Fitting a nanobody to an acidic helix-and-loop surface

How does a binder grip a surface that mixes acidic side chains, exposed backbone and a few greasy residues? Polar groups give up water when buried and need new partners, while hydrophobic ones need a close fit. That is the problem posed by this site on a carrier domain-containing protein from Paracaedibacter. Every structure and binding effect described here is computed, not measured.

Target: MHSHNEKLKEPITYPLELKAVNDFIRKKLSKIIQVDKESIEEETELESYGISSLALTMLLGEINSKFSLDLEVNDLPSPLTLNSIFSLITNQRSTL

Starting nanobody: EVQLVESGGGVVQPGGSLRLSCVASRIIVRFHTMAWYRQTPGNQRDWLATINPNDLLLYADSVKGRFTVSRDNAKNTVYLQMNSLRPEDTALYYCRDSINDYWGQGTLVTVSS

Here is the predicted structure of the unmutated complex.
């Protein structure tokens, strides 16, 4: 991967189900941060967007409900980014 | 009804600067997420910059370091300061109230040598 962050215009040519996971996370984050979905960068730490602990807890609840998971705040990766949440979810679904 | 009116577009040489304005009516820009987009013919609108009610400022990589979004609450106006302009910045520039999905009519920027 060249380091030029071309941004891959849009994330990705994932299989359909993986795209749906990405779109879900991005949509929820955009509402929490109050920005357009397009403005969220996949590798930016969510803390730099000003997300509160309460908002993260609520996001986790929505992820658990949507994907039938039982994640807890302690399961969240560090650094916490859109991409690291995406990887957390898809890793759970891949091993099942 | 919400109205967003962009202005400040024009013809400028590469390396030049322009400041776009977006005057809003029937919303208070201080409390809305406001964004700038641009569009070339035959393409979808590309996001450029955002300022949200918490003063979070975001920029697309293509304009980071060259463009600055700001607002003047007393004038109910959002600005896009564009520096170091390039021919590929030629486009119709739109202001958007992102939460309510209102768009301005656009102002044309042409960067040409």
């Amino acid at each position: 991967m060249h380091s030029h962050n071309e941004k891959l215009k849009e994330p990705i040519t994932y299989p359909l189900e993986l795209k749906a996971v990405n779109d879900f996370i991005r949509k929820k984050l955009s509402k929490i941060i109050q920005v357009d979905k397009e403005s969220i960068e996949e590798e930016t730490e969510l803390e730099s967007y000003g997300i509160s602990s309460l908002a993260l807890t609520m996001l986790l609840g929505e992820i658990n409900s949507k994907f039938s998971l039982d994640l807890e705040v302690n399961d969240l990766p560090s650094p916490l980014t859109l991409n690291s949440i995406f990887s957390l979810i898809t890793n759970q679904r891949s091993t099942l | 009804e919400v109205q967003l009116v962009e202005s400040g577009g024009g013809v400028v040489q590469p390396g030049g600067s322009l400041r776009l304005s977006c005057v809003a009516s029937r919303i208070i820009v201080r409390f809305h997420t406001m964004a700038w987009y641009r569009q070339t013919p035959g393409n979808q609108r590309d996001w450029l910059a955002t300022i949200n009610p918490n003063d979070l400022l975001l920029y697309a990589d293509s304009v980071k370091g060259r463009f600055t979004v700001s607002r003047d609450n007393a004038k109910n106006t959002v600005y896009l300061q564009m520096n170091s302009l390039r021919p590929e910045d030629t486009a119709l520039y739109y202001c958007r109230d992102s939460i309510n999905d209102y768009w301005g009519q656009g102002t044309l920027v042409t960067v040409s040598s």

Residues are numbered sequentially along each chain, without an antibody numbering scheme. The target presents Gln34, Val35, Asp36 and Glu41 in loops, and Ile33, Glu38, Ser39 and Tyr49 in helices. The nanobody meets them with its framework and its three binding loops, CDR1, CDR2 and CDR3. All mutations are in the nanobody, and each mutant is made from and compared with the reference, the best design so far.

Q: What does Thr50→Val/Tyr59→His do in CDR2?

A: It ranks far worse. In the reference, Thr50 packs against target Val35 and Tyr59 grazes target Glu41, but the mutant has no reliable binding pose. Valine keeps threonine's shape without its hydroxyl, which may matter on so polar a surface, though His59 could equally be responsible.

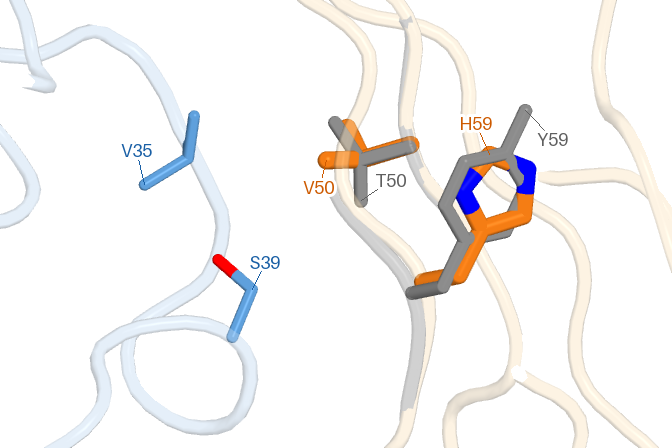
Thr50→Val/Tyr59→His on the reference pose near target Val35 and Ser39, with old side chains gray, new ones orange and target residues blue. In every panel, a dashed line is a polar contact in that particular model; only those that persist from model to model count as bonds in the text.

Q: How does Ile28→Thr fare in CDR1?

A: This mutant ranks better and becomes the reference. Neither residue makes steady contact with the target, so the contacts do not explain the gain.

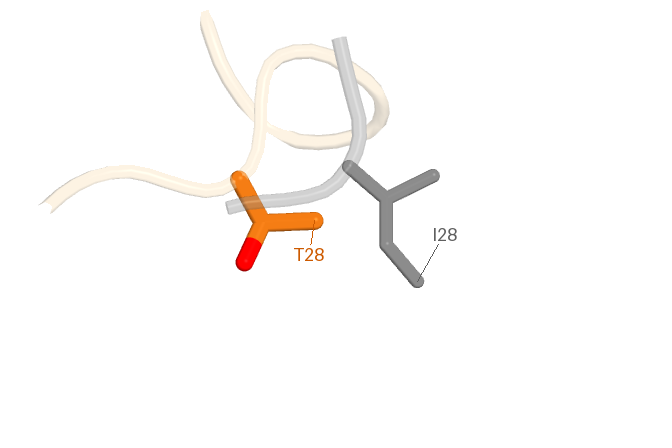
Ile28→Thr, with no target residue close enough to draw.

Q: What happens with Ser98→Leu in CDR3?

A: The design ranks far worse. Ser98 hydrogen-bonds to target Asp36, and with leucine the nanobody has no convincing placement. A likely reason is that leucine brings bulk to the carboxylate and offers no hydrogen bond.

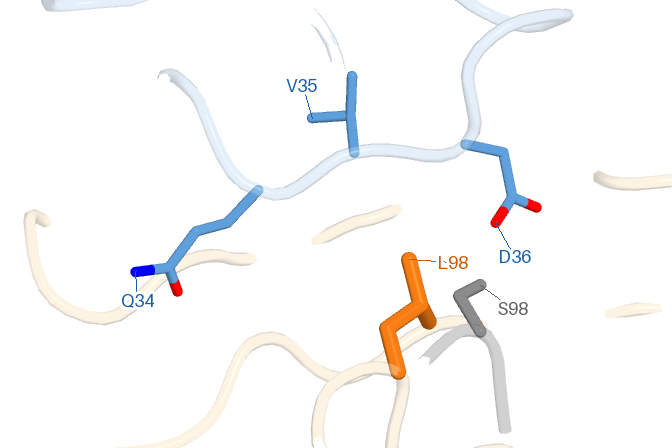
Ser98→Leu beside target Gln34, Val35 and Asp36.

Q: And Thr33→Asn, in CDR1?

A: It ranks worse. Thr33 packs on target Gln34 and hydrogen-bonds to its backbone. Asn33 packs on target Gln34 and Val35 and bonds to Asp36, but gives up the backbone bond. The new contacts apparently do not make up for the old one.

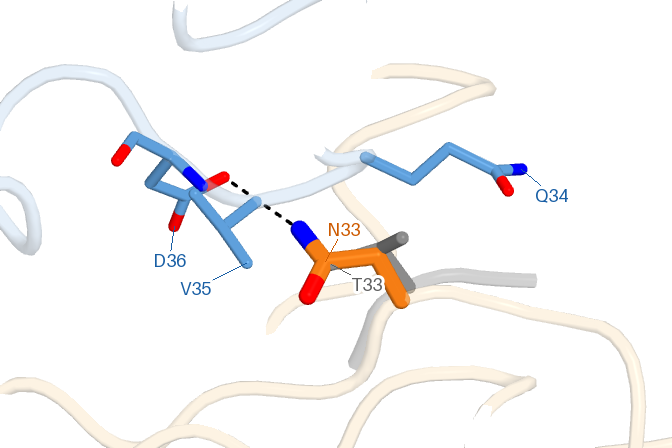
Thr33→Asn beside target Gln34, Val35 and Asp36.

Q: What comes of Pro53→Arg/Ser98→Asn?

A: The pair ranks worse, and its pose is uncertain. In the reference, CDR2's Pro53 only brushes target Gln34, while Ser98 bonds to target Asp36. Asparagine can donate a hydrogen bond but is larger than serine, and removing proline may loosen CDR2. The two effects cannot be separated.

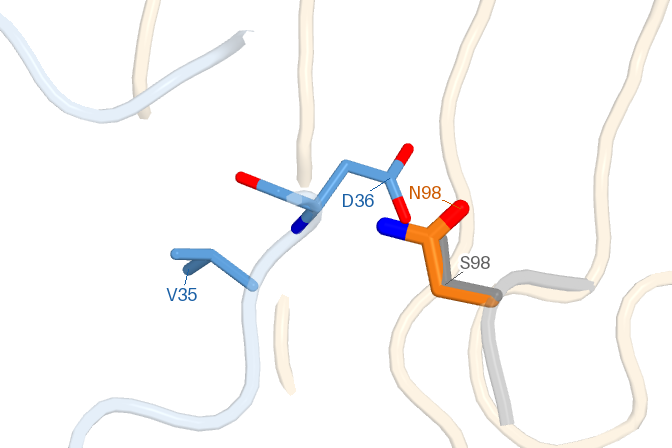
Ser98→Asn on the reference pose, near target Val35 and Asp36.

Q: Where does Asn52→Asp/Pro53→Asn land?

A: It ranks far worse, with no dependable pose. Asn52 in CDR2 hydrogen-bonds to the backbone of target Ile33. Aspartate lacks the amide's donor group and brings negative charge to an acidic site, although losing Pro53 beside target Gln34 may also contribute.

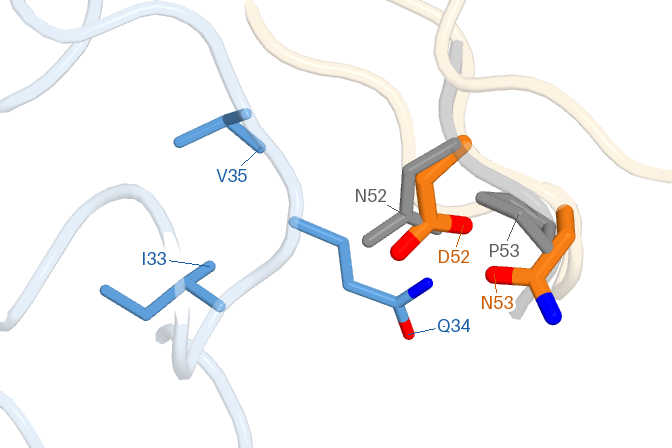
Asn52→Asp/Pro53→Asn on the reference pose, near target Ile33, Gln34 and Val35.

Q: How does Leu56→Trp/Arg96→Lys compare?

A: This one ranks far worse. CDR2's Leu56 rests on target Tyr49 and CDR3's Arg96 forms a salt bridge with target Asp36, whereas the mutant cannot be placed with confidence. Tryptophan may not fit, or lysine, despite keeping the charge, may miss arginine's reach and broad hydrogen-bonding head.

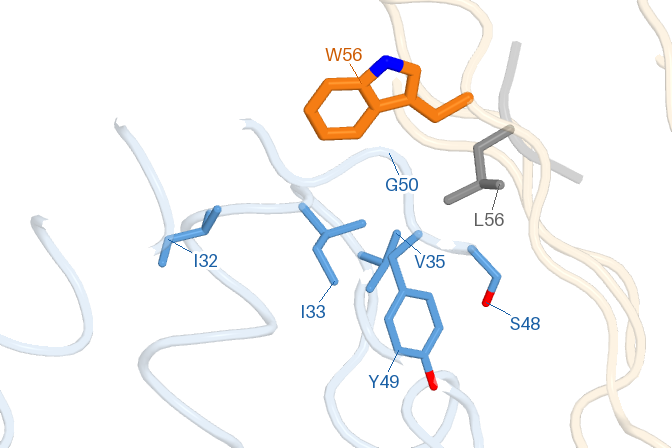
Leu56→Trp near target Ile33, Val35, Tyr49 and their neighbors.

Q: What about Arg30→Ser/Thr33→Ser in CDR1?

A: The ranking is about the same, and the reference stays. Nanobody position 30 has no steady target contact either way. Ser33 keeps the bond to the backbone of target Gln34 but loses the packing, while Thr50 gains a hydrogen bond to target Asp36. Taken with the asparagine result, this suggests that a small hydroxyl side chain suits position 33.

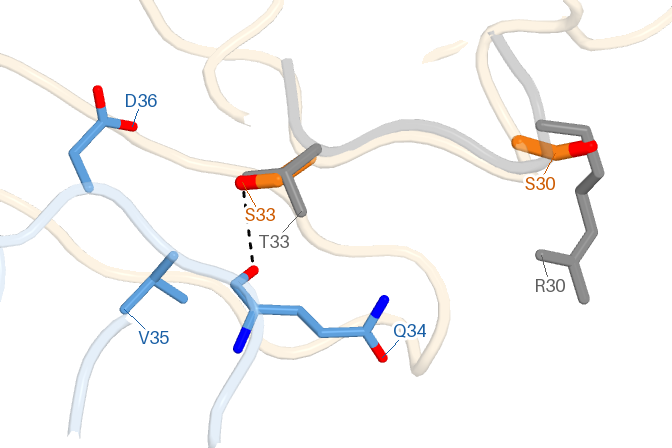
Arg30→Ser/Thr33→Ser, with target Gln34, Val35 and Asp36.

Q: What is the effect of Ser98→His?

A: The mutant ranks far worse. Serine's bond to target Asp36 gives way to an unresolved pose. Histidine can donate a hydrogen bond, but its ring is probably too large to do so from here.

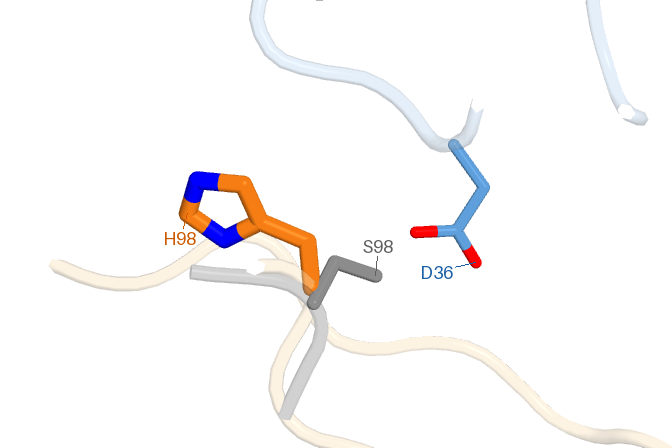
Ser98→His on the reference pose, beside target Asp36.

Q: And Ser98→Arg?

A: It also ranks far worse. Arginine could in principle turn the hydrogen bond with target Asp36 into a salt bridge, yet no credible pose emerges. Complementary charge seems insufficient when the side chain is this long.

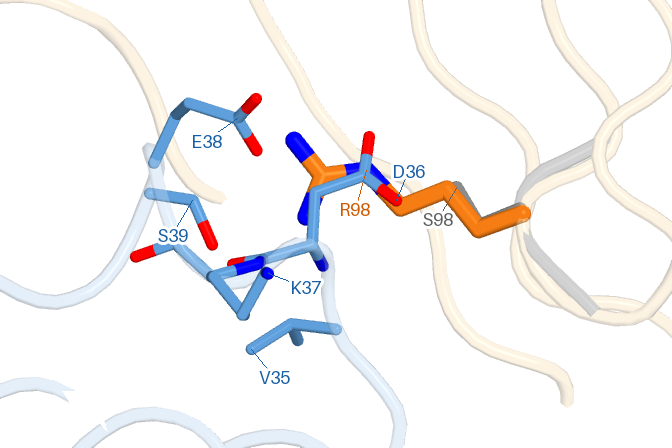
Ser98→Arg on the reference pose, beside target Val35 through Ser39.

Q: How does Asn54→Asp/Ser98→Thr do?

A: It ranks far worse and has no trustworthy pose. Asn54 in CDR2 only skims target Gln34, but aspartate there adds negative charge near an acidic surface. Threonine keeps the hydroxyl that Ser98 offers target Asp36, though its methyl may crowd the contact. Either could account for the drop.

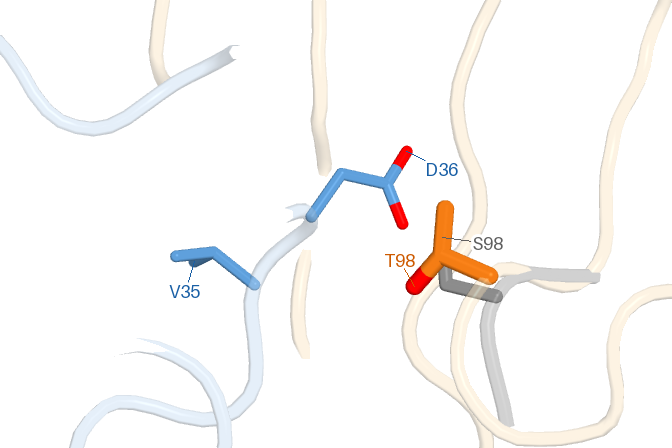
Ser98→Thr on the reference pose, near target Val35 and Asp36.

Q: What follows from Leu56→Val/Leu58→Met in CDR2?

A: The result ranks far worse. Both leucines pack on target Tyr49, and Leu58 also covers target Val35 and Ser39. With the shorter valine and more flexible methionine, the pose is in doubt. Both are hydrophobic, so shape presumably matters at one position or both.

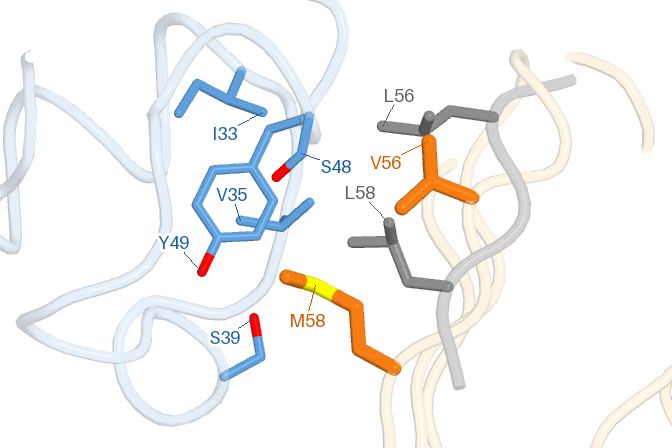
Leu56→Val/Leu58→Met near target Ile33, Val35, Ser39 and Tyr49.

Q: What does Arg96→Phe/Ser98→Ala do in CDR3?

A: It ranks far worse, leaving no well-defined complex. Phenylalanine cannot make Arg96's salt bridge to target Asp36, and alanine cannot make Ser98's hydrogen bond. The carboxylate would be left facing nonpolar groups, a plausible cost.

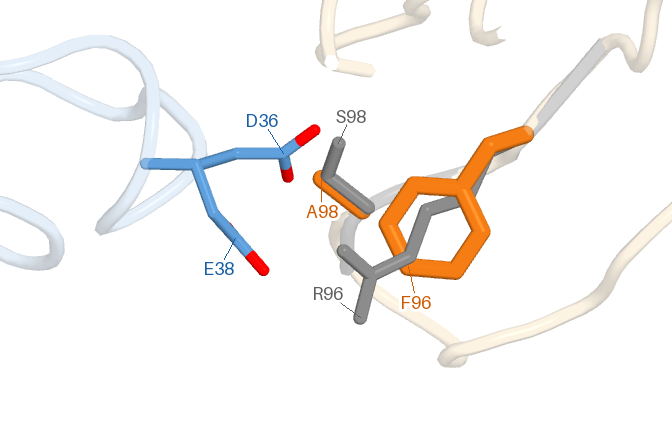
Arg96→Phe/Ser98→Ala on the reference pose, near target Asp36 and Glu38.

Q: How does Asn52→Asp behave on its own?

A: Alone, it ranks far worse and again gives no reliable pose, so this mutation is harmful even with Pro53 intact. Since the size hardly changes, the likely causes are the added charge and the loss of a donor for the backbone of target Ile33.

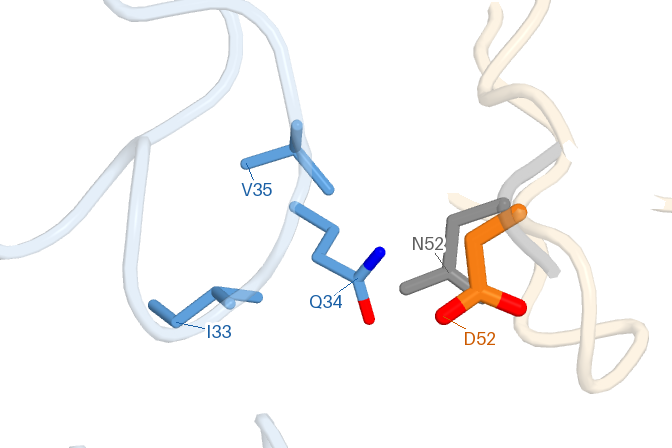
Asn52→Asp on the reference pose, near target Ile33, Gln34 and Val35.

Q: What happens with His32→Arg/Ile99→Leu?

A: The mutant ranks far better and becomes the reference, with Thr28 retained. CDR1 position 32 has no steady target contact before or after. In CDR3, Leu99 packs on target Gln34, where Ile99 had no lasting contact. Thr33 also gains packing on target Val35, and framework Tyr37 and Trp47 on target Glu38 and Asp36, respectively. Leucine's different branching may let the interface close up, and arginine's charge may suit the acidic target, but neither mutation is tested alone.

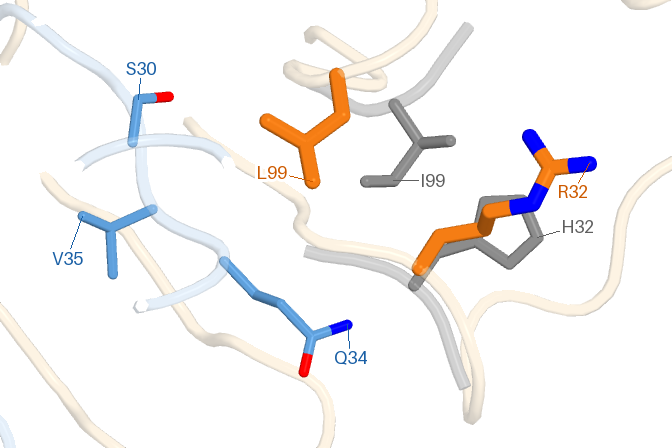
His32→Arg/Ile99→Leu, with target Ser30, Gln34 and Val35.

Q: What comes of Asn52→His?

A: This ranks far worse. In the current reference, Asn52 bonds to the backbone of target Ile33 and Gln34 and packs on Gln34. Histidine, like aspartate, yields no secure pose, which suggests that the position needs a compact, neutral amide.

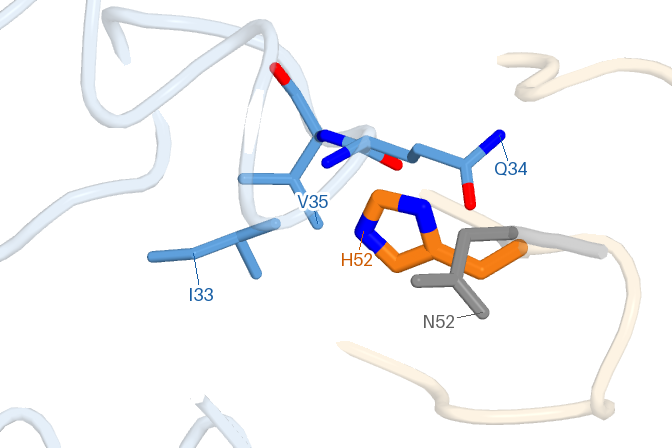
Asn52→His on the reference pose, near target Ile33, Gln34 and Val35.

Q: How does Leu56→Lys/Leu99→Met fare?

A: The pair ranks far worse, and its placement is unclear. Leu56 packs on target Tyr49 and Leu99 on target Gln34. Both replacements are unbranched and flexible, and lysine adds charge at a hydrophobic contact, so either could upset the fit.

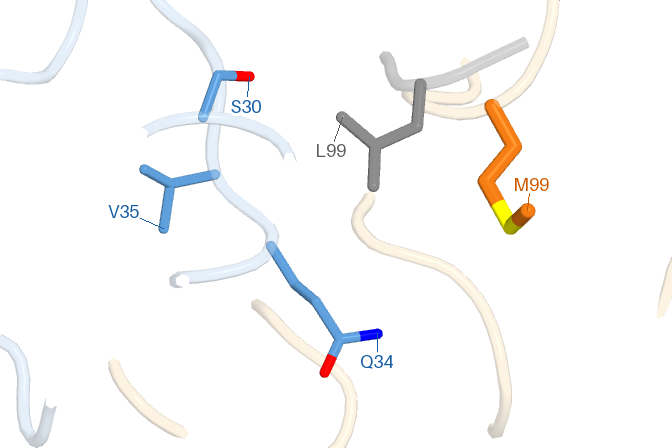
Leu99→Met on the reference pose, near target Ser30, Gln34 and Val35.

Q: What about Leu58→Phe/Arg96→Glu?

A: It ranks far worse, without a believable pose. Arg96 now forms salt bridges with target Asp36 and Glu38, and glutamate would be expected to repel both. Phenylalanine may also fit poorly where Leu58 meets target Val35, Ser39 and Tyr49.

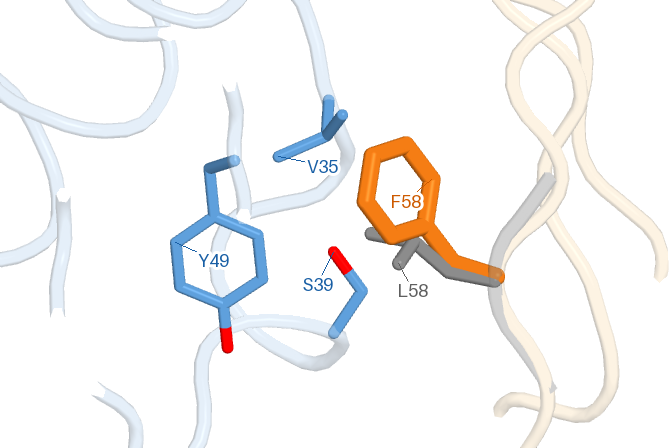
Leu58→Phe on the reference pose, near target Val35, Ser39 and Tyr49.

Q: Where does Thr50→Ser/Ser98→His land?

A: It ranks far worse, with an uncertain pose. Thr50 and Ser98 both bond to target Asp36 in the reference, and Thr50 packs on target Val35. Serine lacks threonine's methyl, but His98 alone caused a similar drop earlier, so this says little about Ser50.

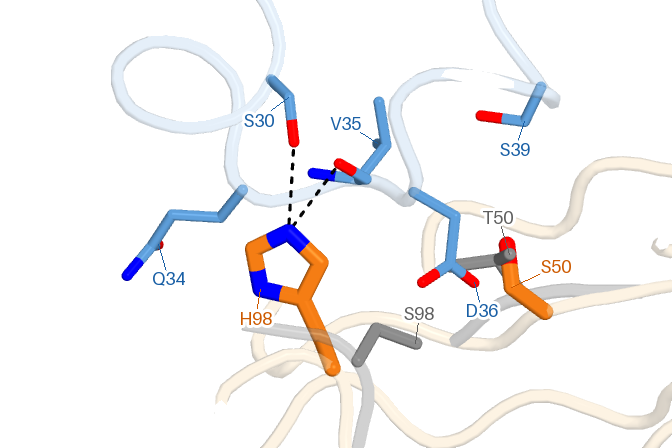
Thr50→Ser/Ser98→His near target Gln34, Val35, Asp36 and Ser39.

The best design overall carries Ile28→Thr/His32→Arg/Ile99→Leu. It ranks far better than the start, and its interface is predicted with confidence.

Final nanobody: EVQLVESGGGVVQPGGSLRLSCVASRITVRFRTMAWYRQTPGNQRDWLATINPNDLLLYADSVKGRFTVSRDNAKNTVYLQMNSLRPEDTALYYCRDSLNDYWGQGTLVTVSS

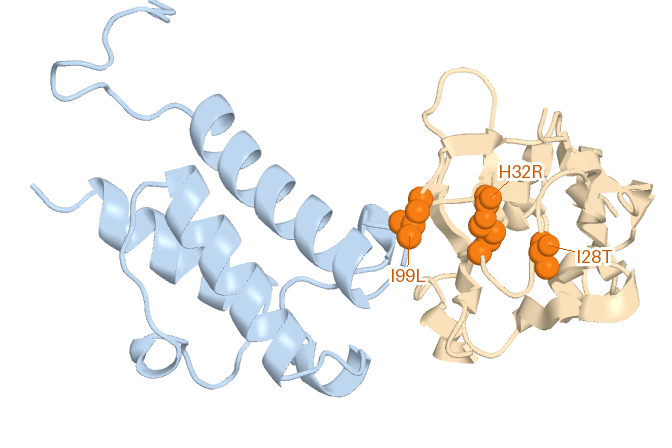
The final complex, with the target pale blue, the nanobody pale orange and side chains that differ from the start as orange spheres.

For this target, the predictions favor surrounding its Asp36 with polar partners: the hydroxyls of nanobody Tyr37, Thr50 and Ser98, and the positive charge of Arg96. Tyr37 and Arg96 also reach target Glu38. Position 98 appears to need both small size and a hydroxyl, since every mutant lacking serine there ranks lower. The backbone of target Ile33 and Gln34 favors compact partners, with asparagine at nanobody position 52 and threonine, or perhaps serine, at 33.

Around this polar center, the modelled packing comes from nanobody Leu56 and Leu58 on target Tyr49, Leu58 on Val35, Pro53 and Leu99 on Gln34, and Trp47 on Asp36, Glu38 and Ser39. At the edge, framework Lys64 pairs with target Glu41. Thr28 and Arg32 are worth keeping, though neither has a steady contact.

The predictions argue against bulk at nanobody position 98, aspartate or histidine at 52, and asparagine at 33. They also discourage replacing Arg96 or the CDR2 leucines, although that evidence comes only from paired mutations.